Reviewing a minibinder against bacterial ribonuclease H, one variant at a time

The target is ribonuclease H from bacteria, with this sequence: MENMMKVTIYTDGACSGNPGAGGWAAVLMVADRKKEISGYEATTTNNRMELQAVIEALKCLKFSCEVDLYSDSAYVVNAFKQNWLGNWQKNGWKNAAKQDVSNKDQWQELLRLSKLHRITWHKVRGHSDNIYNNRCDELAVAAYKEAGKASKTGEK
The binder is an 80-residue minibinder, and the working design begins as: MSERERRRRILAIAFGPLIGDFDDDDWVRRVRRLDPRDRRVLRALLRRALAASGSEEGAIYLRNLDRLFDRIDDERERRQ

The two are predicted to dock like this:
Amino acid sequence: MENMMKVTIYTDGACSGNPGAGGWAAVLMVADRKKEISGYEATTTNNRMELQAVIEALKCLKFSCEVDLYSDSAYVVNAFKQNWLGNWQKNGWKNAAKQDVSNKDQWQELLRLSKLHRITWHKVRGHSDNIYNNRCDELAVAAYKEAGKASKTGEK
Amino acid sequence: MSERERRRRILAIAFGPLIGDFDDDDWVRRVRRLDPRDRRVLRALLRRALAASGSEEGAIYLRNLDRLFDRIDDERERRQ
């Protein structure tokens, strides 16, 4: 019998530029229960927001879970499926130019969190077949657009 | 009720503690509705999950949950 809870997680990140204002979102689900989370970064990139969505979703989990994680980011999903993280651990987190890999800070945090859970990584293929991925996109975009409005107009 | 339905119900109740986002009164009502067998399954699930986490926050949380389960079981015995 499985001792771990099974959680379904959808994530998405969005950014107005590269760099630019960006947002991240996740939807966490168990049985008929659901939680939506999102956040904003004033200056960031799309890949950082994709990573941040996964990091924040896994941080929500107060104990070890079996996780089915869905992302439309090849950057995120391929890192685990092609074992980039294992290779980076062995080479001191360096790219081919012998510089620190991009987003090393987030990758190291994500590696730590991923060891707490049993994660199966899924690439999302289409938005129309995946209402939760579409919902994450809406939340991520809304997060940085609302923050931009508040910043420009001030508090009224 | 089927075993699949029982498991779904138990997991839905466990979701609040999982994400640290639940109303104590509402959660207690849901736990009270479980028969004693299902409450034992839920308690065992949460104990194993929180013990495996190894965190001090998880240990405190587990102690509070254990006290709550004990109180609920005592209330059921008095009504019987």
């Amino acid at each position: 019998m499985e001792n771990m809870m099974k959680v379904t997680i959808y994530t998405d990140g969005a950014c107005s530029g590269n760099p630019g204002a960006g947002g991240w979102a996740a939807v966490l689900m168990v049985a008929d229960r659901k939680k939506e989370i999102s956040g904003y970064e004033a200056t960031t990139t799309n890949n950082r927001m994709e990573l941040q969505a996964v990091i924040e979703a896994l941080k929500c989990l107060k104990f070890s879970c079996e996780v089915d994680l869905y992302s439309d980011s090849a950057y995120v999903v391929n890192a685990f499926k092609q074992n980039w993280l294992g290779n980076w651990q062995k080479n001191g987190w360096k790219n081919a130019a012998k510089q620190d890999v991009s987003n090393k800070d987030q990758w190291q945090e994500l590696l730590r969190l991923s060891k707490l859970h049993r994660i199966t990584w899924h690439k999302v293929r289409g938005h129309s077949d995946n209402i939760y991925n579409n919902r994450c996109d809406e939340l991520a975009v809304a997060a940085y657009k609302e923050a931009g409005k508040a910043s420009k107009t001030g508090e009224k | 009720m089927s075993e699949r339905e029982r498991r779904r119900r138990i997991l839905a109740i466990a979701f609040g503690p999982l994400i640290g986002d639940f109303d104590d009164d509402d959660w207690v009502r849901r736990v009270r509705r479980l028969d004693p067998r299902d409450r034992r399954v839920l308690r065992a699930l949460l104990r194993r999950a929180l013990a495996a986490s190894g965190s001090e926050e998880g240990a405190i949380y587990l102690r509070n949950l254990d006290r709550l389960f004990d109180r609920i079981d005592d209330e059921r015995e008095r009504r019987q």
Everything below is computed: the structures are models, and each verdict comes from a structure prediction model's view of the interface, not from an assay.

The first variant carries p.Ala12Ser + p.Phe15Met, both in the binder's helix 1. Ala12 makes a backbone hydrogen bond to the target's Arg33, while Phe15 lies across Leu28, Val30, Arg33, Lys34 and Lys35. After this pair of mutations, the binder is predicted to hold on to the target far more loosely than the working design does, which stays as it was. The model finds no placement it trusts, so there are no new contacts to read. Methionine is greasy but lacks an aromatic ring, which may matter at 15, though the pair doesn't separate the two mutations.

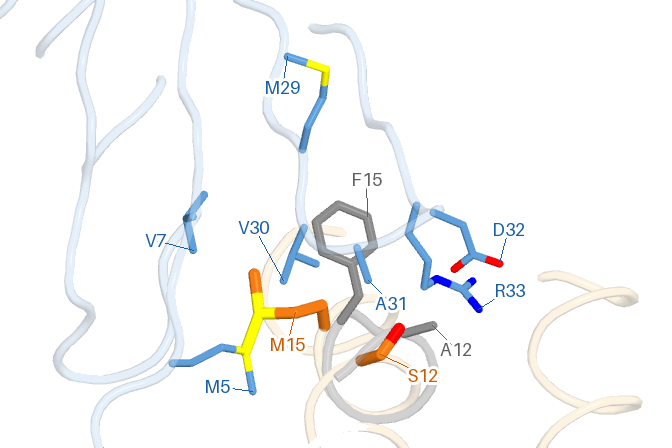
Close-up of p.Ala12Ser + p.Phe15Met near the target's Val30, Asp32 and Arg33, with the old side chains gray, the new ones orange and the target's residues blue. In every panel, a dashed line is a polar contact in that particular model; only those that persist from model to model count as bonds in the text.

Next comes p.Leu18Val + p.Leu50Tyr. Leu18, in helix 1, rests against the target's Met5, Leu61, Phe63 and Cys65, and its backbone pairs with that of Lys62. Leu50, in helix 3, touches Phe63. The pair is predicted to be strongly unfavorable to binding when placed in the working design, which is kept. Again no reliable placement emerges. Valine is smaller than leucine and may fill the space among those target residues less well, but Tyr50 could equally be at fault.

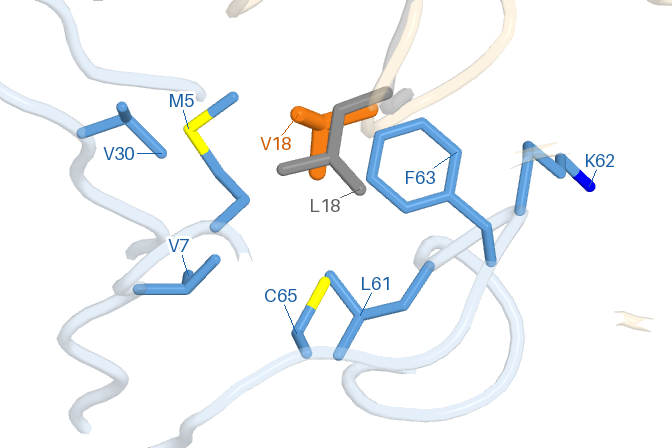
Close-up of p.Leu18Val beside the target's Met5, Leu61, Phe63 and Cys65.

The third variant is p.Arg8Glu, near the start of helix 1, where Arg8 makes only marginal contact with the target's Ala31. The predicted verdict for binding is no real change, and the working design keeps its arginine. Glu8 rests more firmly on Ala31, but this small side chain offers little for either charge to work with, which probably explains the indifference.

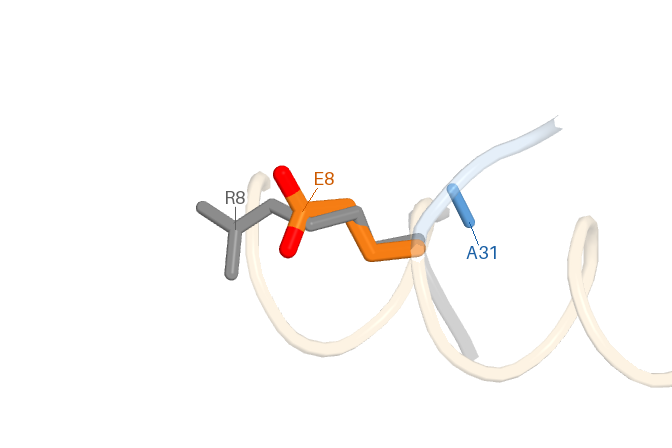
Close-up of p.Arg8Glu beside the target's Ala31.

Then p.Leu18Ile + p.Leu45Ala. Leu18 has the contacts already described; Leu45, in helix 3, leans on the target's Met5. With both mutations, the binder is expected to hold on far more loosely than the working design, which is retained. The model can't place this variant with confidence. Alanine gives up most of leucine's greasy surface, and isoleucine carries its bulk in a different shape; either could contribute.

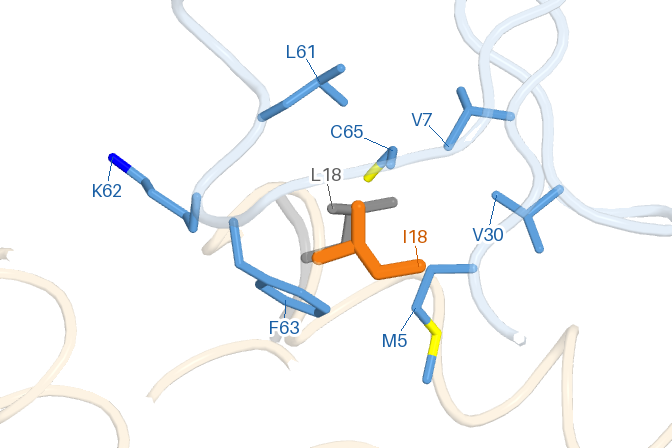
Close-up of p.Leu18Ile beside the target's Met5, Leu61, Phe63 and Cys65.

In helix 3, p.Ala49Gly removes a methyl group that sits against the target's Phe63. The mutation is predicted to be favorable to binding, and Gly49 is carried forward into the working design. In place of the Phe63 contact, the backbone at 49 now hydrogen-bonds with the backbone of the target's Ser64, and the binder's Leu11 gains contact with Val30. The likely reason is that losing the side chain lets the two backbones come together.

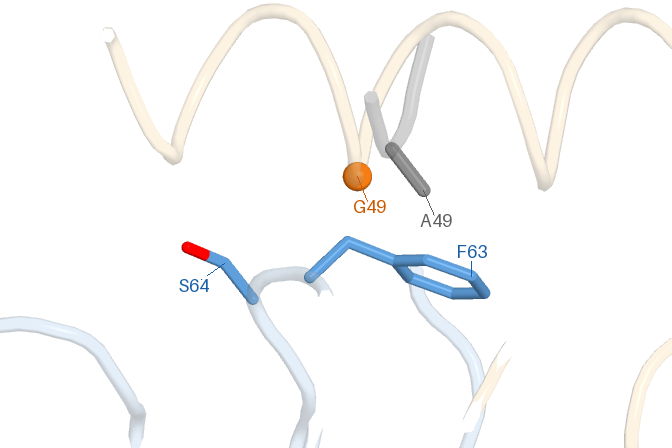
Close-up of p.Ala49Gly beside the target's Phe63 and Ser64.

With Gly49 in place, p.Leu18Asp tests a charged side chain where Leu18 still touches Met5, Leu61, Phe63 and Cys65. The predicted verdict is severe impairment, and Leu18 stays. No dependable pose remains. A negative charge among mostly greasy target side chains is a poor match, and here no second mutation shares the blame.

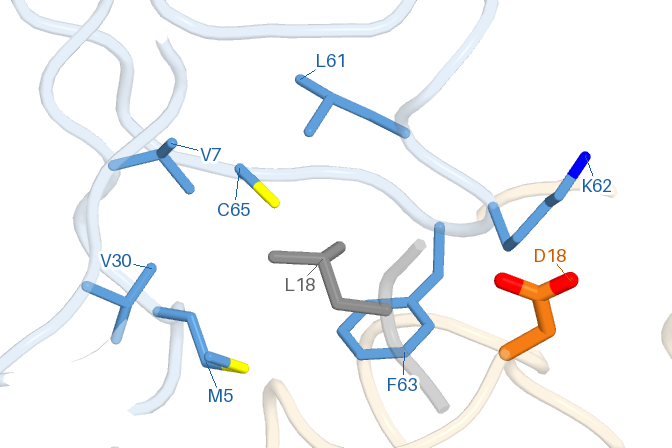
Close-up of p.Leu18Asp, laid onto the earlier design's pose, beside the target's Met5, Leu61, Phe63 and Cys65.

The next variant joins p.Ala12Asp + p.Leu18Gln. Ala12 both hydrogen-bonds to Arg33 through its backbone and rests against that residue; Leu18 is in its usual greasy surroundings. After these mutations, the binder is predicted to hold on much more loosely than the working design, which is unchanged. The model loses confidence in the placement. Asp12 would bring a charge opposite to Arg33's, but any benefit is not visible beside a polar Gln18.

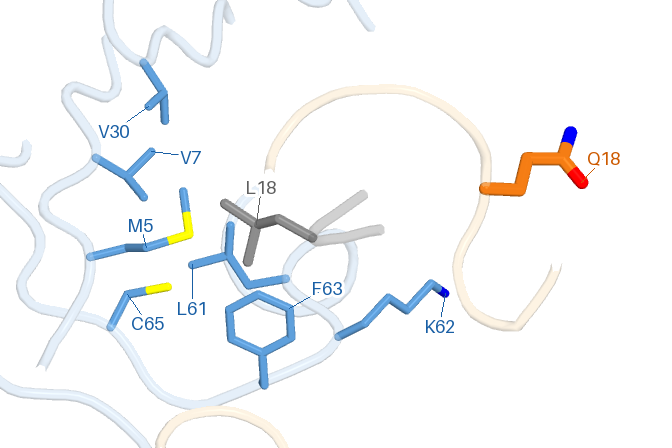
Close-up of p.Leu18Gln, laid onto the earlier design's pose, beside the target's Met5, Leu61, Phe63 and Cys65.

Now p.Leu11Ile + p.Ala12Val, neighbors in helix 1. Leu11 touches the target's Met5 and Val30; Ala12 has its two interactions with Arg33. The pair is predicted to be unfavorable to binding, and neither mutation is kept. Ile11 holds on to Val30 but loses Met5, while Val12 preserves both interactions with Arg33. The lost Met5 contact is the visible difference, though Val12 isn't cleared by that.

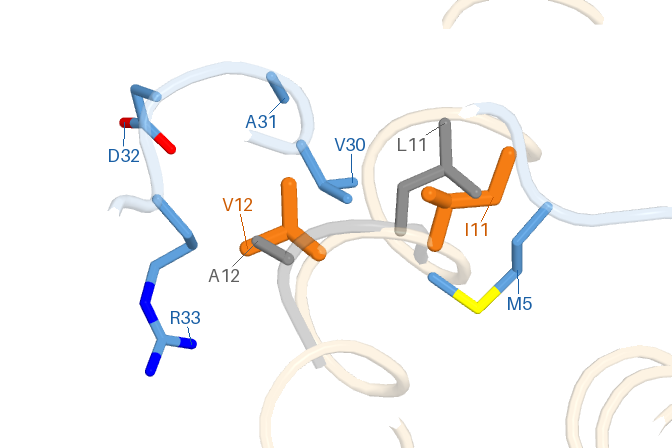
Close-up of p.Leu11Ile + p.Ala12Val beside the target's Met5, Val30 and Arg33.

The variant p.Phe15Thr changes the aromatic residue of helix 1 that now lies against Leu28, Met29, Val30, Arg33, Lys34 and Lys35 of the target. The predicted verdict is severe impairment, and Phe15 stays. The model offers no trustworthy pose. Threonine is much smaller and partly polar, so it probably can't replace that broad greasy contact.

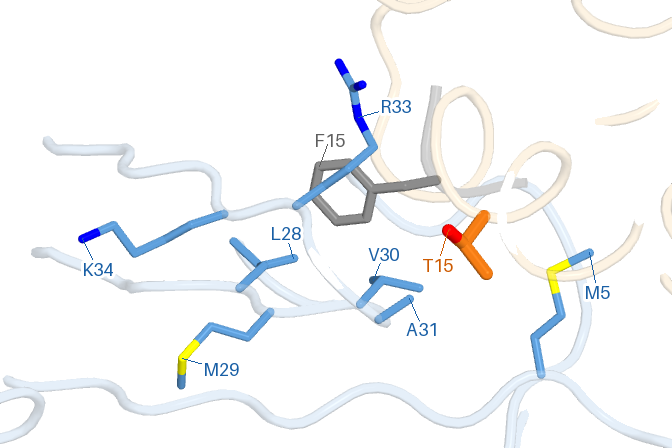
Close-up of p.Phe15Thr beside the target's Leu28, Val30, Arg33 and Lys34.

Position 15 returns in p.Phe15Tyr + p.Leu18Ile, with both old residues touching what they did before. This variant is expected to hold the target far more loosely than the working design, which carries on unaltered. Once more there is no confident placement. Tyrosine keeps the ring but adds a polar hydroxyl, so either that or the reshaped side chain at 18 may be responsible.

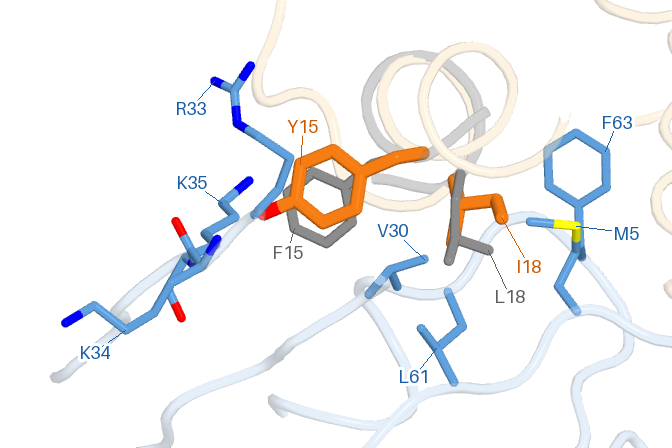
Close-up of p.Phe15Tyr + p.Leu18Ile beside the target's Met5, Val30, Lys35 and Phe63.

In the loop after helix 1, p.Asp21Pro replaces a residue that forms a salt bridge with the target's Lys35. The mutation is predicted to be unfavorable to binding, so Asp21 remains. Pro21 has no steady contact. Nearby, Ile19 reaches Leu28 and the backbone of Gly20 hydrogen-bonds to Lys35, but Leu11 loses Val30. An uncharged proline can't pair with lysine, and these gains seem not to compensate.

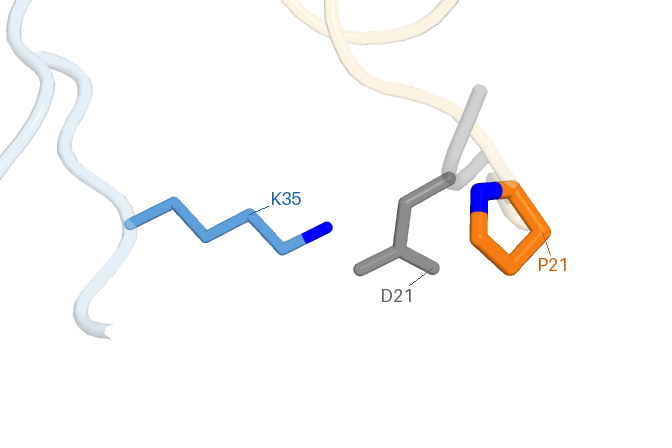
Close-up of p.Asp21Pro beside the target's Lys35.

The next variant is p.Arg8Lys + p.Gly20Glu. Arg8 only grazes Ala31 and Asp32, and Gly20, in the loop, only grazes Lys62. The predicted verdict for binding is impairment, and neither mutation is adopted. Glu20 forms a salt bridge with Arg33 and Ile19 gains Leu28 and Leu61, yet Asp21 loses its salt bridge with Lys35 and Leu11 loses Val30. One charge pair appears to have been traded for another, with no net gain.

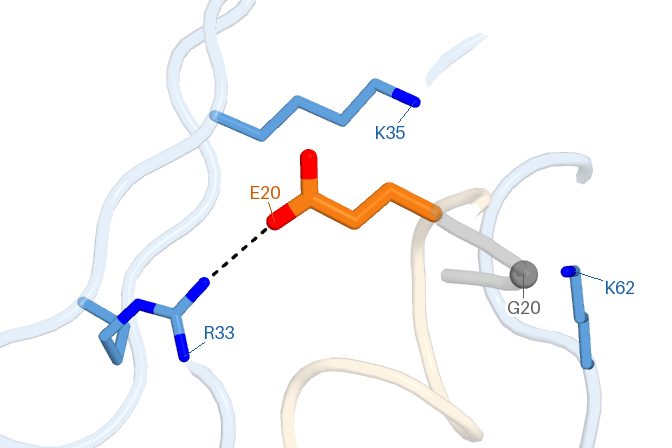
Close-up of p.Gly20Glu beside the target's Arg33, Lys35 and Lys62.

Now p.Leu18Gln appears alone, replacing the leucine that touches Met5, Leu61, Phe63 and Cys65. The binder is predicted to hold on far more loosely than the working design does, and Leu18 is kept. No confident pose survives. Glutamine is uncharged, so polarity alone seems enough to upset this greasy spot.

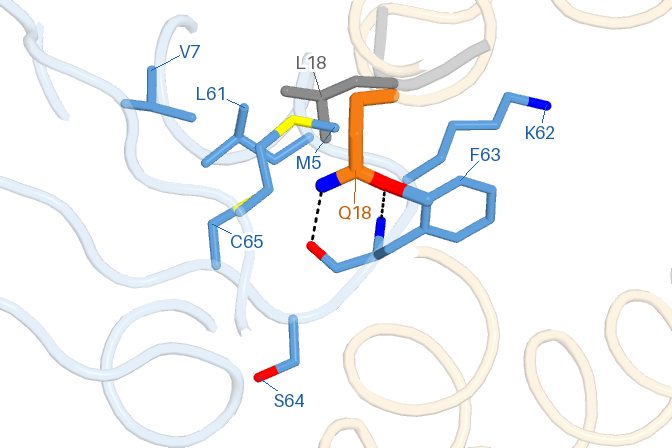
Close-up of p.Leu18Gln beside the target's Met5, Leu61, Phe63 and Cys65.

In helix 4, p.Tyr61Arg changes a residue with no steady contact on the target. The mutation is predicted to be favorable to binding and joins the working design. The side chain of Arg61 hydrogen-bonds to the backbone of the target's Lys62 and rests against that residue, while the binder's Arg48 gains contact with Met4. A long, polar side chain probably helps by reaching a backbone that tyrosine leaves alone.

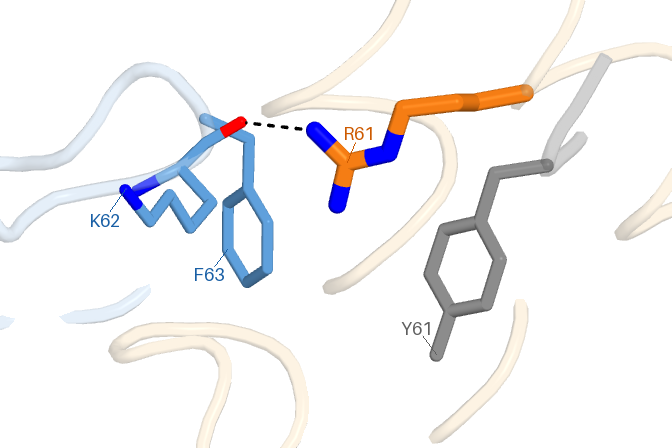
Close-up of p.Tyr61Arg beside the target's Lys62 and Phe63.

Back in helix 1, p.Ile19Thr alters a residue resting against the target's Lys35. The predicted verdict is impairment, and Ile19 stays. Thr19 still touches Lys35, adds Cys60 and makes a backbone hydrogen bond to Lys35. Elsewhere, however, Arg8 loses a salt bridge with Asp32, Arg48 loses Met4 and Arg61 loses its hydrogen bond to Lys62. Those distant losses may outweigh the local gains.

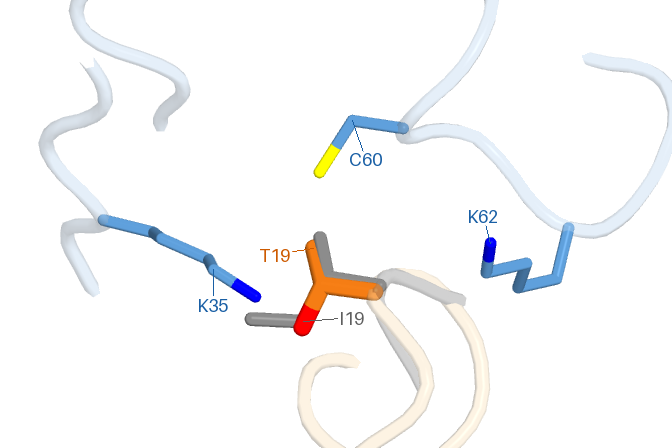
Close-up of p.Ile19Thr beside the target's Lys35, Cys60 and Lys62.

The same isoleucine is then replaced by an acid, p.Ile19Asp. The binder is predicted to hold on to the target far more loosely than the working design, which keeps Ile19. Asp19 does form a salt bridge with Lys35, but Leu11 loses Val30, Ala12 loses its hydrogen bond to Arg33 and Leu18 loses Cys65. One matched charge seems a poor return for those losses.

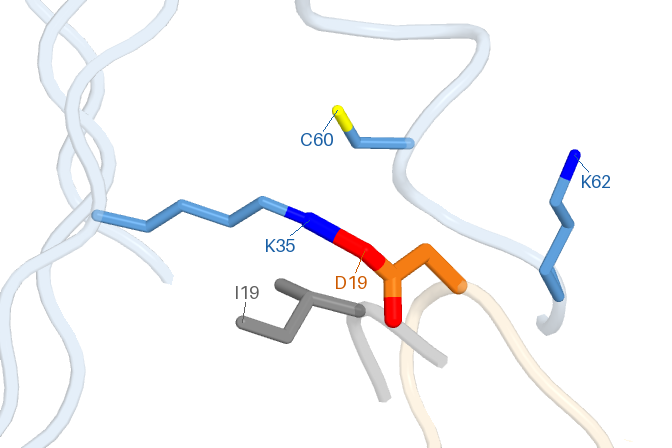
Close-up of p.Ile19Asp beside the target's Lys35, Cys60 and Lys62.

Next is p.Arg7Leu + p.Ala12Ser. Arg7 has no steady contact, while Ala12 sits against Arg33 and hydrogen-bonds to it through its backbone. In the working design the pair is predicted to be inconsequential for binding, and it isn't carried forward. Leu7 still touches nothing steadily. Ser12 keeps both interactions with Arg33 and adds a hydrogen bond to Asp32, a polar contact that evidently buys little in the prediction.

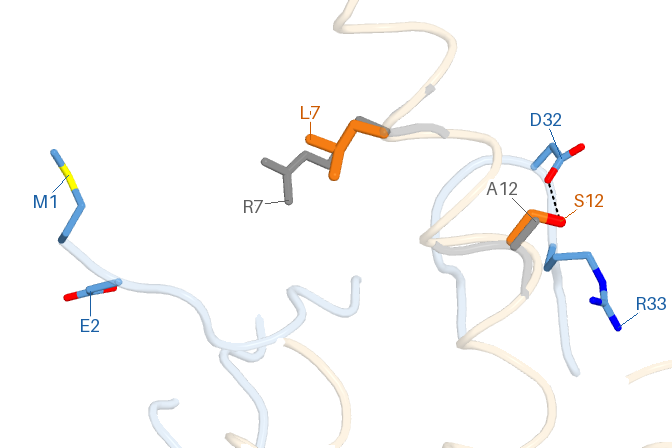
Close-up of p.Arg7Leu + p.Ala12Ser near the target's Glu2, Asp32 and Arg33.

In helix 3, p.Leu50Phe + p.Ser53Tyr changes a leucine resting against Phe63 and a serine that only grazes Ser64 and Leu116. The predicted verdict is improvement, and both mutations enter the working design. Phe50 keeps Phe63. Tyr53 touches Lys62, Phe63, Ser64, Leu116 and His117, with a backbone hydrogen bond to Ser64. Arg8 and Arg61 lose their polar contacts and Arg48 loses Met4. The large aromatic at 53 plausibly outweighs this, but the two mutations aren't separated.

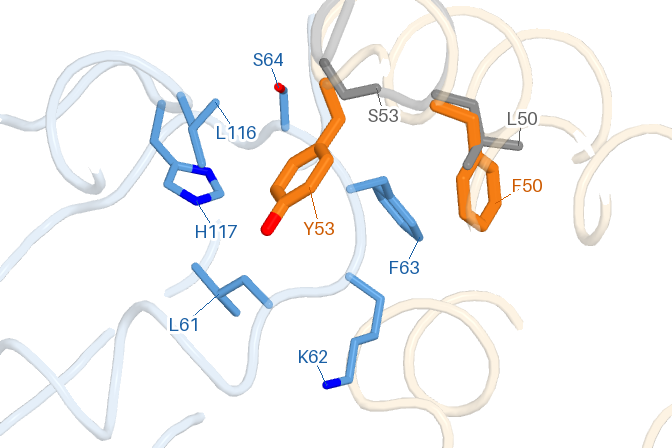
Close-up of p.Leu50Phe + p.Ser53Tyr beside the target's Phe63, Ser64, Leu116 and His117.

The variant p.Ala52Glu, also in helix 3, replaces a residue that barely reaches Ser64. The binder is predicted to hold on about as tightly as the working design does, and Ala52 stays. Glu52 forms a salt bridge with the target's Arg118, and Arg48 regains Met4, but Arg48 also comes near Arg118, a like charge, and Leu11 loses Met5. The gains and losses may roughly cancel.

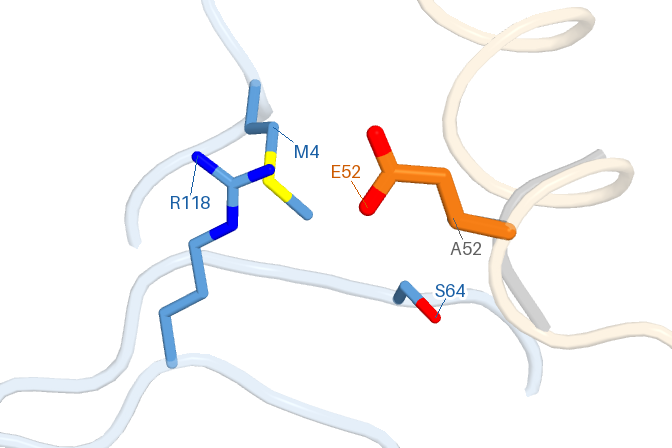
Close-up of p.Ala52Glu beside the target's Met4, Ser64 and Arg118.

The best design overall is therefore the one carrying p.Ala49Gly, p.Leu50Phe, p.Ser53Tyr and p.Tyr61Arg, predicted to bind far better than the starting binder: MSERERRRRILAIAFGPLIGDFDDDDWVRRVRRLDPRDRRVLRALLRRGFAAYGSEEGAIRLRNLDRLFDRIDDERERRQ

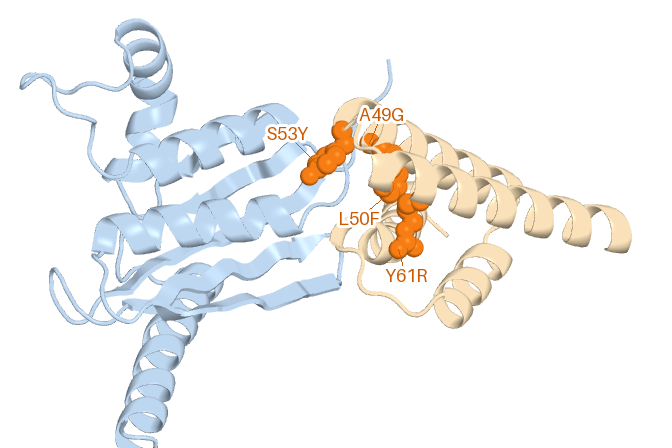
The whole final complex, with the target pale blue, the binder pale orange and the side chains that differ from the start shown as orange spheres.

What the predictions favor here is a greasy helix 1 set against Met5, Val30, Leu61, Phe63 and Cys65. Leucine at 18 is the firmest requirement: aspartate and glutamine each fail alone, and valine and isoleucine fail in company. Phenylalanine at 15 comes next; threonine fails alone, while methionine and tyrosine were tried only in pairs. Isoleucine at 19 is preferred over threonine or aspartate, even though both still touch Lys35. Leucine at 11 looks worth keeping, with less certainty. Position 12 tolerates serine in one pairing, so its backbone bond to Arg33 seems to matter more than a polar side chain there.

Around that core, the predictions favor an acid at 21 facing Lys35, glycine at 49 where the backbone meets Ser64, and large aromatics at 50 and 53 around Phe63, Leu116 and His117, with the credit between those two unresolved. Arginine at 61 helped when introduced, though its hydrogen bond to Lys62 is absent from the final model. Positions 8 and 52 look permissive to the single changes tried. The main things to avoid are polar or charged side chains at 18, and trading greasy contact for a lone salt bridge at 19.